The site on this GrpB family protein poses a problem of mixed chemistry: a helix exposes aliphatic and aromatic side chains among glutamates, beside a histidine-bearing strand and a partly polar loop. A binder has to cover the nonpolar surface while accommodating the polar groups around it.

The target sequence: MDKNIDYIKITEHYVEASLRILNYLKSSVKEIHHIGSTSDVYMDMAGDIDVLVLLKNGKGYALAEAIAEEGFTPVSDLPEIFSEEVVLEHEHGDHKVKFILMHHTSDKKDAILHCKKAIGENEKHRRRFRQLKTALSNQKITGAEYEQEKALLFDDILNEQEELDNV

The starting design, a helical minibinder of 81 residues: MKKFREIAEKFIGEIEDEEVQELIEEIFDEIDEENDNLEVENPEEALQIVVGHALDNDYDLDKLKDFLKGLKYEAIKESLQ

In silico complex, binder last:
Amino acid sequence: MDKNIDYIKITEHYVEASLRILNYLKSSVKEIHHIGSTSDVYMDMAGDIDVLVLLKNGKGYALAEAIAEEGFTPVSDLPEIFSEEVVLEHEHGDHKVKFILMHHTSDKKDAILHCKKAIGENEKHRRRFRQLKTALSNQKITGAEYEQEKALLFDDILNEQEELDNV
Amino acid sequence: MKKFREIAEKFIGEIEDEEVQELIEEIFDEIDEENDNLEVENPEEALQIVVGHALDNDYDLDKLKDFLKGLKYEAIKESLQ
Repeated sequence: MDKNIDYIKITEHYVEASLRILNYLKSSVKEIHHIGSTSDVYMDMAGDIDVLVLLKNGKGYALAEAIAEEGFTPVSDLPEIFSEEVVLEHEHGDHKVKFILMHHTSDKKDAILHCKKAIGENEKHRRRFRQLKTALSNQKITGAEYEQEKALLFDDILNEQEELDNV
Repeated sequence: MKKFREIAEKFIGEIEDEEVQELIEEIFDEIDEENDNLEVENPEEALQIVVGHALDNDYDLDKLKDFLKGLKYEAIKESLQ
């Protein structure tokens, strides 16, 4: 009860933060998506707001450098899944927003969006993700262990889809 | 599956600025002209279609802010069911 997220506030902050970065990136952006645990009310509305920014050209290194002083701080300690991606951190009200930049043809984008859809549709996957978040919150696992287990969950989801596509 | 316009139009009436209302109607008309019998599964898909169209055609996204919040809120609210 007292751990519930105010999803109204998540909605407002996602839209506001997304529009703020789009005011700088406008013509460079092809798509923008709300992803991660705050994009599904049944997962976790207390976490960071994660935003996938799909670019028309390039991977966003020059764009990130150009807007760094406008409140979009590059993140250097990235989980393995984003080790080659530009990730920018932005404080919006009482939420931390992370923008993950990549080219719109990236296979990683397909994987991320599929995992979002699969977790939203499959209670087994959603429960497994919530269990990881709970273990982290209770300090039963470290942040590094959480990121490793999250990657395994996403791998399991992607392998499940690959088997369906090949049948 | 629902028609794109059926989901998206219910939030236009919450916009007090008539210039913004007309802008949103123009966007809807263009989307309908470019897509025959466009259907979406949920409000999140409708949101992506509007944002994608606005980005492709250089619309002022700040004017759409309240409308986009309405669609996003509906997408989250529908997931509570």

All structures and outcomes here are computed, not measured. Each trial is compared with the parent sequence, the best design so far. Residues belong to the binder unless marked as the target's.

Trial 1 makes Leu61→Trp in helix 4, where leucine rests against target Leu19 and Leu22. Predicted affinity falls. Tryptophan meets the same leucines, but neighboring Asp62 loses its hydrogen bond to target Asn23, suggesting that the bulky ring disturbs the local fit.

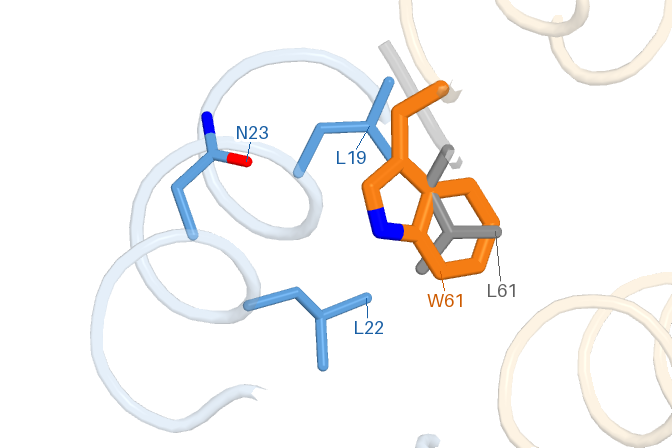
Leu61→Trp beside target Leu19, Leu22 and Asn23, with the old side chain gray, the new one orange and target residues blue. The close-ups each come from a single predicted structure, whose polar contacts are dashed; the discussion ignores those that don't recur across predictions.

Trial 2 pairs two loop substitutions, Glu41→Asp and Gln81→Asp. Glu41 forms a salt bridge with target Lys117 near target Glu121, while Gln81 has no lasting contact. Predicted binding is about the same, and the parent sequence stays. Neither aspartate engages the target, so losing an attraction may be offset by losing a repulsion.

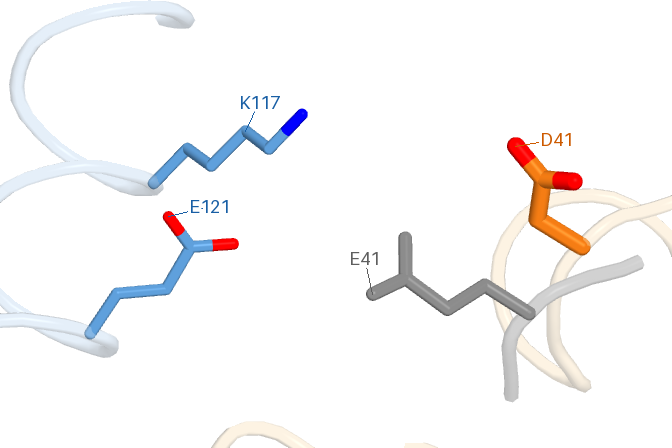
Glu41→Asp with target Lys117 and Glu121.

Trial 3 combines Lys69→His and Ile76→Tyr in helix 4. Lys69 lies along target Glu12 and Val15 and pairs with target Glu16; Ile76 touches target Tyr7 and Val41. The pair is computed to be neutral and is not kept. Tyrosine adds contacts with target Ile10 and Ser39 and a hydrogen bond to the backbone of target Thr38. Histidine gives up the salt bridge and Leu61 leaves target Leu19, so gains and losses may cancel.

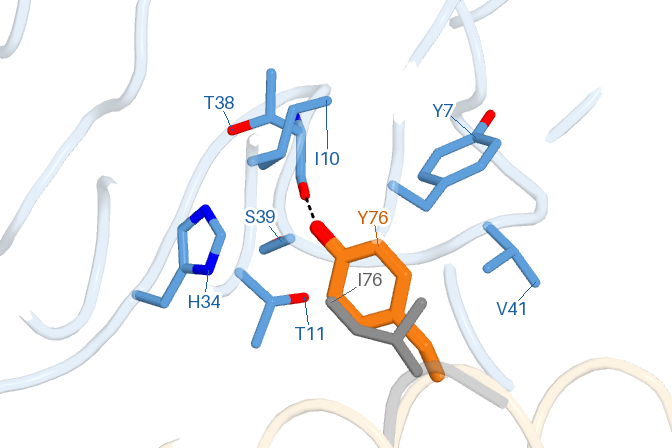
Ile76→Tyr among target Tyr7, Ile10, Thr38, Ser39 and Val41.

Trial 4 makes Lys65→Ala and Ser79→Tyr in helix 4. Lys65 leans on target Leu19, and the Ser79 backbone hydrogen-bonds to target Tyr42. Predicted affinity holds level, leaving the parent sequence in place. Tyrosine trades that bond for packing against target Val41 and Tyr42. Alanine only grazes the target, but Leu68 settles against target Leu19, perhaps compensating.

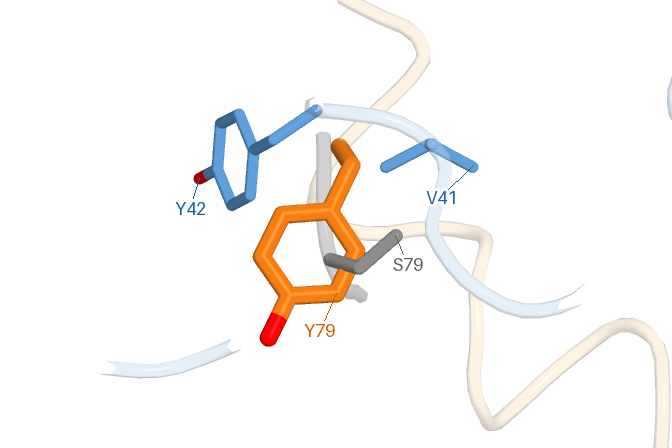
Ser79→Tyr beside target Val41 and Tyr42.

Trial 5 is Lys72→Thr. This helix 4 lysine runs past target Thr11, Tyr14 and Val15 to hydrogen-bond with target His34. The variant is predicted to bind worse. Threonine keeps the first three contacts but appears too short to reach the histidine. The Glu41 salt bridge and the contact of Leu80 with target Tyr7 also disappear.

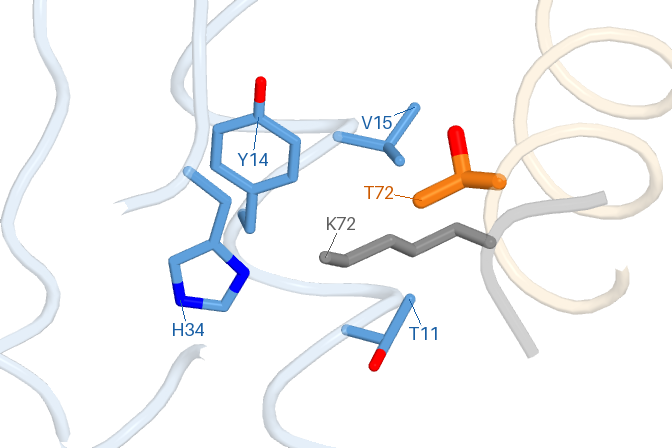
Lys72→Thr with target Thr11, Tyr14, Val15 and His34.

Trial 6 joins Lys72→Glu, at the partner of target His34, with Ile76→Leu, at the contact with target Tyr7 and Val41. Modelled binding hardly changes, and neither is kept. Glutamate preserves the packing and the histidine bond, while leucine touches target Tyr7 and Ser39. Reach and hydrogen bonding may matter more than charge at position 72, though the second substitution clouds the comparison.

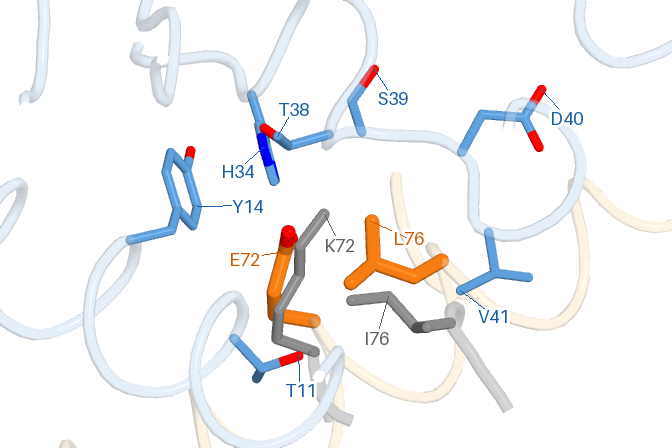
Lys72→Glu and Ile76→Leu near target Thr11, Tyr14, His34, Ser39 and Val41.

Trial 7 makes Leu68→Val at a helix 4 position that just brushes target Val15 and Leu19. The substitution is computed to be unfavorable. Valine actually packs against target Val15, so the contacts do not explain the result.

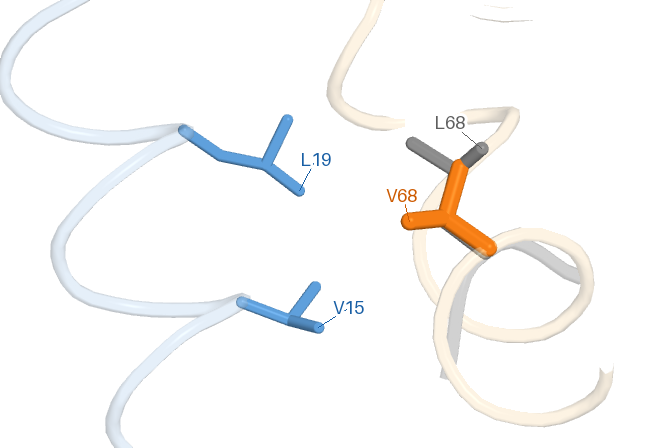
Leu68→Val beside target Val15 and Leu19.

Trial 8, Lys72→Leu, replaces the lysine that spans target Thr11, Tyr14, Val15 and His34. Predicted affinity drops. Leucine holds the helix contacts but loses the histidine, with the same losses elsewhere as threonine. Nonpolar packing alone seems insufficient here.

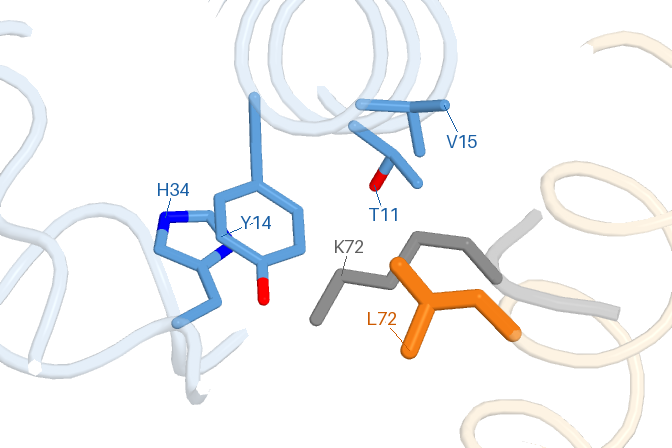
Lys72→Leu with target Thr11, Tyr14, Val15 and His34.

Trial 9 introduces Leu55→Arg in helix 3 and Leu80→Arg in helix 4. Leu55 covers target Leu22 and Val29, and Leu80 covers target Tyr7 and Val41. Together they are predicted to destabilize the complex. Arg55 hydrogen-bonds to the backbone of target Lys26 and Val29 but no longer packs against that valine; Arg80 keeps the old contacts. Placing charge on nonpolar patches is a plausible cost, although neither substitution is isolated.

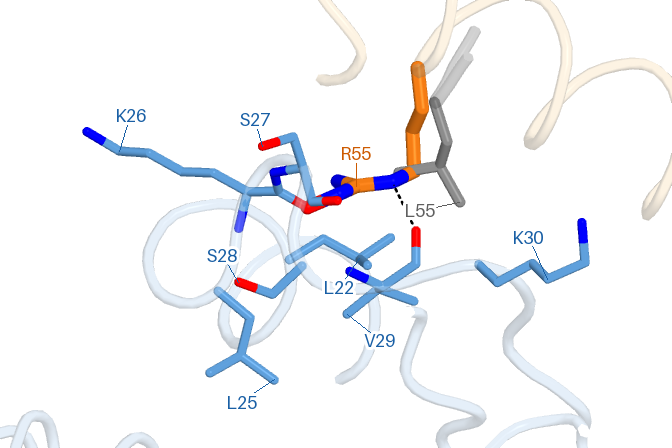
Leu55→Arg near target Leu22, Lys26 and Val29.

Trial 10 combines Gln48→Asn in helix 3 with Ile76→Tyr. Gln48 hydrogen-bonds to target His33 and the backbone of target Ile32, while Ile76 sits on target Tyr7 and Val41. Predicted affinity rises, and both substitutions enter the parent sequence. Asn48 retains only the histidine bond. Tyr76 contacts target Tyr7, Ile10, Asp40 and Met45 and bonds to the backbone of target Thr38, while Leu68 gains target Leu19. The ring plausibly fills this region better, but it also appears in the neutral trial 3, so it cannot take sole credit.

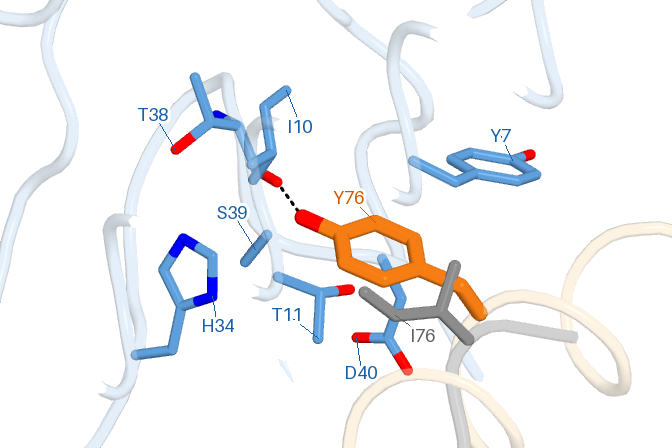
Ile76→Tyr among target Tyr7, Ile10, Thr38 and Asp40.

Trial 11 makes Glu44→Gln and Tyr76→Asn. Glu44, in helix 3, pairs with target Lys116 near target Asp40; Tyr76 reaches from target Tyr7 to target Met45. The design is predicted to bind far worse. Gln44 has no steady partner, Asn76 bonds to target Thr11 and touches target Val41, and Asn48 loses target His33. Removing a salt bridge and broad aromatic packing together probably accounts for the size of the drop.

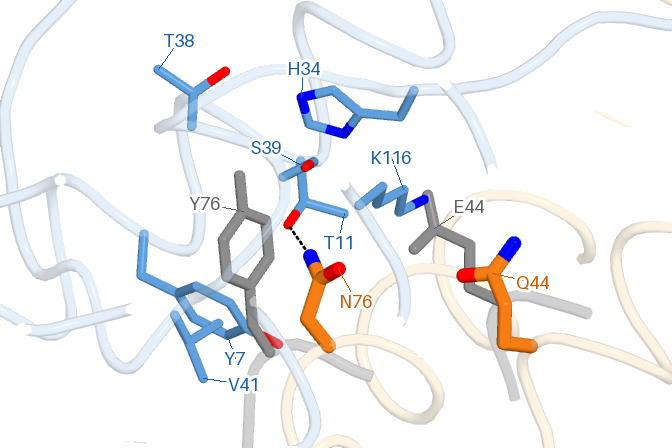
Tyr76→Asn and Glu44→Gln with target Tyr7, Thr11, Thr38, Val41 and Lys116.

Trial 12 applies Lys69→Tyr to the salt-bridge partner of target Glu16, and Tyr76→Gly to the ring bonded to target Thr38. The combination is computed to be unfavorable. Tyr69 touches target Thr11 and Glu12, and Lys65 takes over the salt bridge. Glycine offers only a backbone hydrogen bond to target Tyr7, so the missing ring is a likely contributor.

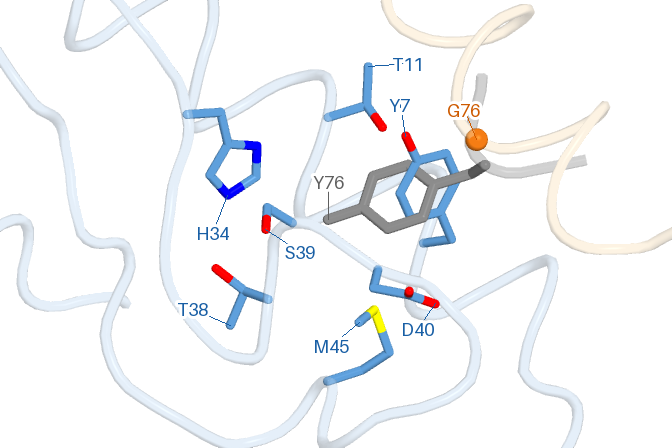
Tyr76→Gly with target Tyr7, Thr38, Asp40 and Met45.

Trial 13 is Lys69→Ile alone, where lysine contacts target Thr11, Glu12, Val15 and Glu16. Predicted affinity is essentially unchanged, and lysine stays. Isoleucine rests on target Glu12 and Val15 while Lys65 again pairs with target Glu16, which may explain the tolerance.

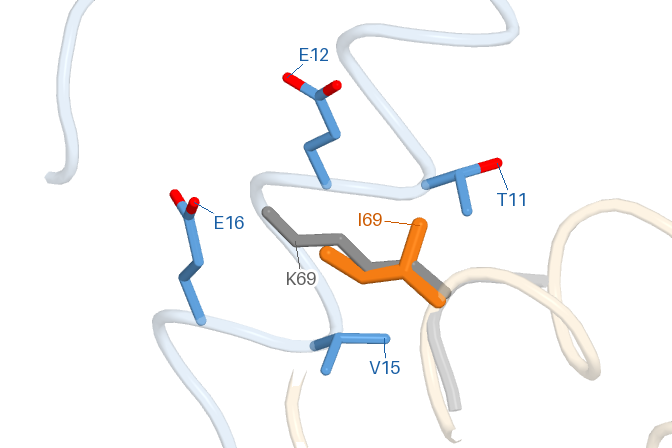
Lys69→Ile beside target Thr11, Glu12, Val15 and Glu16.

Trial 14 makes Lys65→Met and Lys69→Asp, replacing the lysines that meet target Leu19 and Glu16, respectively. Predicted affinity falls sharply. The complex cannot be placed reliably, so new contacts are unknown. Possibly aspartate repels the target glutamates, with no lysine left at position 65 to compensate.

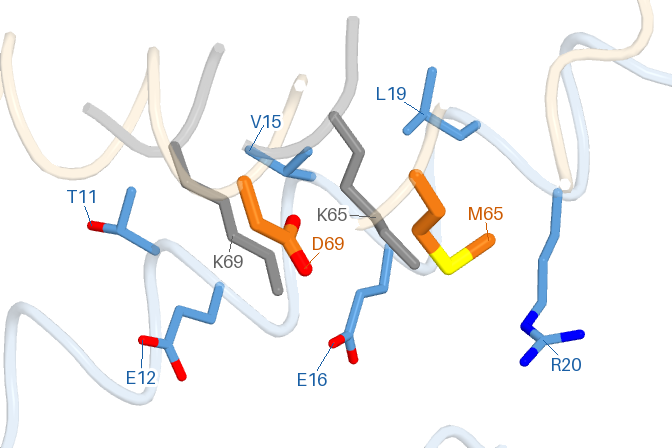
Lys69→Asp and Lys65→Met with target Glu12, Val15, Glu16 and Leu19.

Trial 15 pairs Glu41→Pro with Tyr76→Phe. In the parent sequence, Glu41 lies near the like charge of target Glu121, and Tyr76 bonds to target Thr38. Computed binding is much the same, so neither carries forward. Proline makes no lasting contact, while phenylalanine lies against target Tyr7, Ile10, Ser39 and Val41. The ring may matter more than its hydroxyl, unless proline masks a loss.

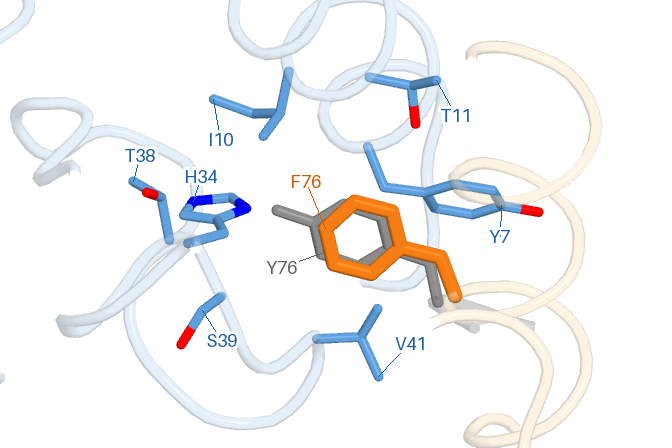
Tyr76→Phe among target Tyr7, Ile10, Thr38, Ser39 and Val41.

Trial 16 is Ser79→Gln, where serine now touches only target Asp40. This substitution is predicted to stabilize the complex and joins the parent sequence. Glutamine contacts target Asp40 and Val41, hydrogen-bonds to that valine's backbone, and uses its own backbone to bond with target Tyr42. A longer polar side chain seems suited to the loop's available backbone groups.

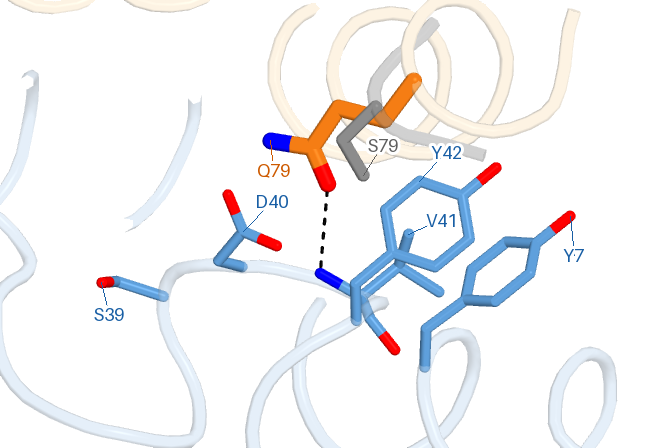
Ser79→Gln beside target Asp40, Val41 and Tyr42.

Trial 17 makes Lys72→Ser, where lysine contacts target Thr11, Tyr14 and His34. The result is weaker predicted binding. Serine reaches only target Thr11, Tyr76 loses target Met45, and Asn48 switches from target His33 to the backbone of target Ile32. As with threonine and leucine, the missing bond to target His34 is a likely cause.

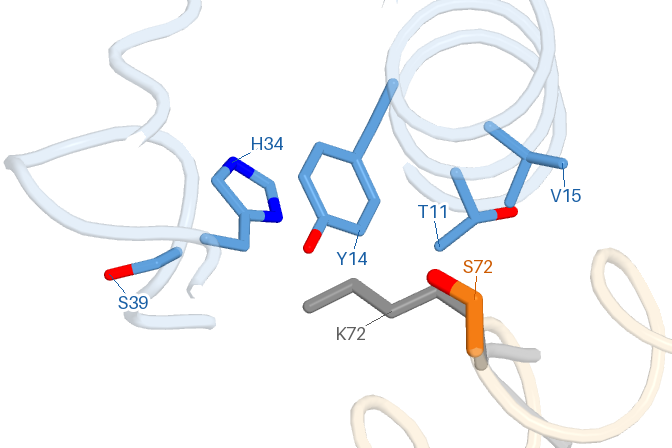
Lys72→Ser with target Thr11, Tyr14, Val15 and His34.

Trial 18 combines Leu47→Met, at a helix 3 position without steady target contact, with Lys72→Ser at the partner of target His34. Predicted affinity declines. Methionine reaches target Tyr14, but serine only skims the target helix. The added packing apparently cannot replace the lysine's interactions.

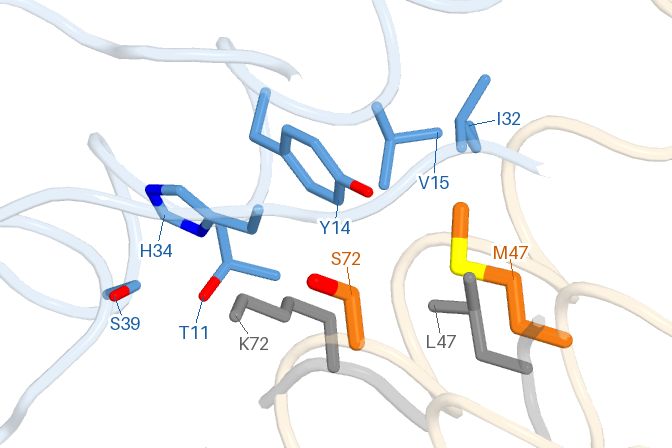
Lys72→Ser and Leu47→Met near target Thr11, Tyr14, Ile32 and His34.

The best design overall comes from trial 16. It carries Gln48→Asn, Ile76→Tyr and Ser79→Gln, has a confidently modelled interface, and is predicted to bind far better than the starting design.

Its sequence: MKKFREIAEKFIGEIEDEEVQELIEEIFDEIDEENDNLEVENPEEALNIVVGHALDNDYDLDKLKDFLKGLKYEAYKEQLQ

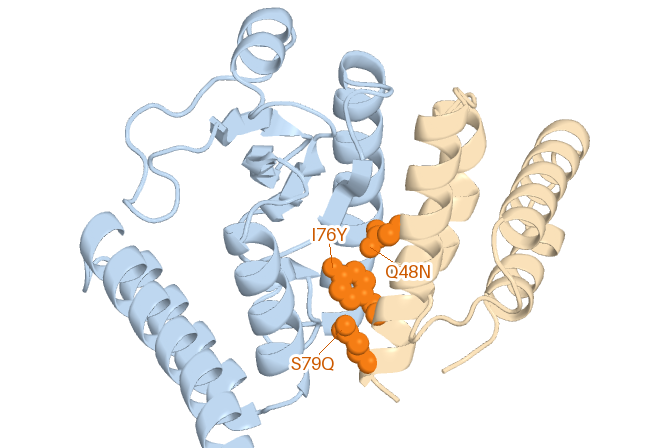
The whole final complex, with the target pale blue, the binder pale orange and side chains that differ from the start as orange spheres.

Against this target, the predictions favor an interface carried mainly by helix 4. They prefer an aromatic ring at position 76 against target Tyr7 and Ile10, and glutamine at 79 to hydrogen-bond with the target loop. Position 72 calls for a long polar side chain that reaches target His34: lysine, or possibly glutamate. Leucines suit positions 55, 61, 68 and 80, over the nonpolar patches. In helix 3, the best design holds target His33 with Asn48 and target Lys116 with Glu44, though neither contribution is isolated.

The predictions argue against short or purely nonpolar side chains at 72, tryptophan at 61 and valine at 68. With the weaker evidence of paired substitutions, they also discourage small residues at 76, arginines at 55 and 80, and an acid at 69 when no lysine remains to meet target Glu16.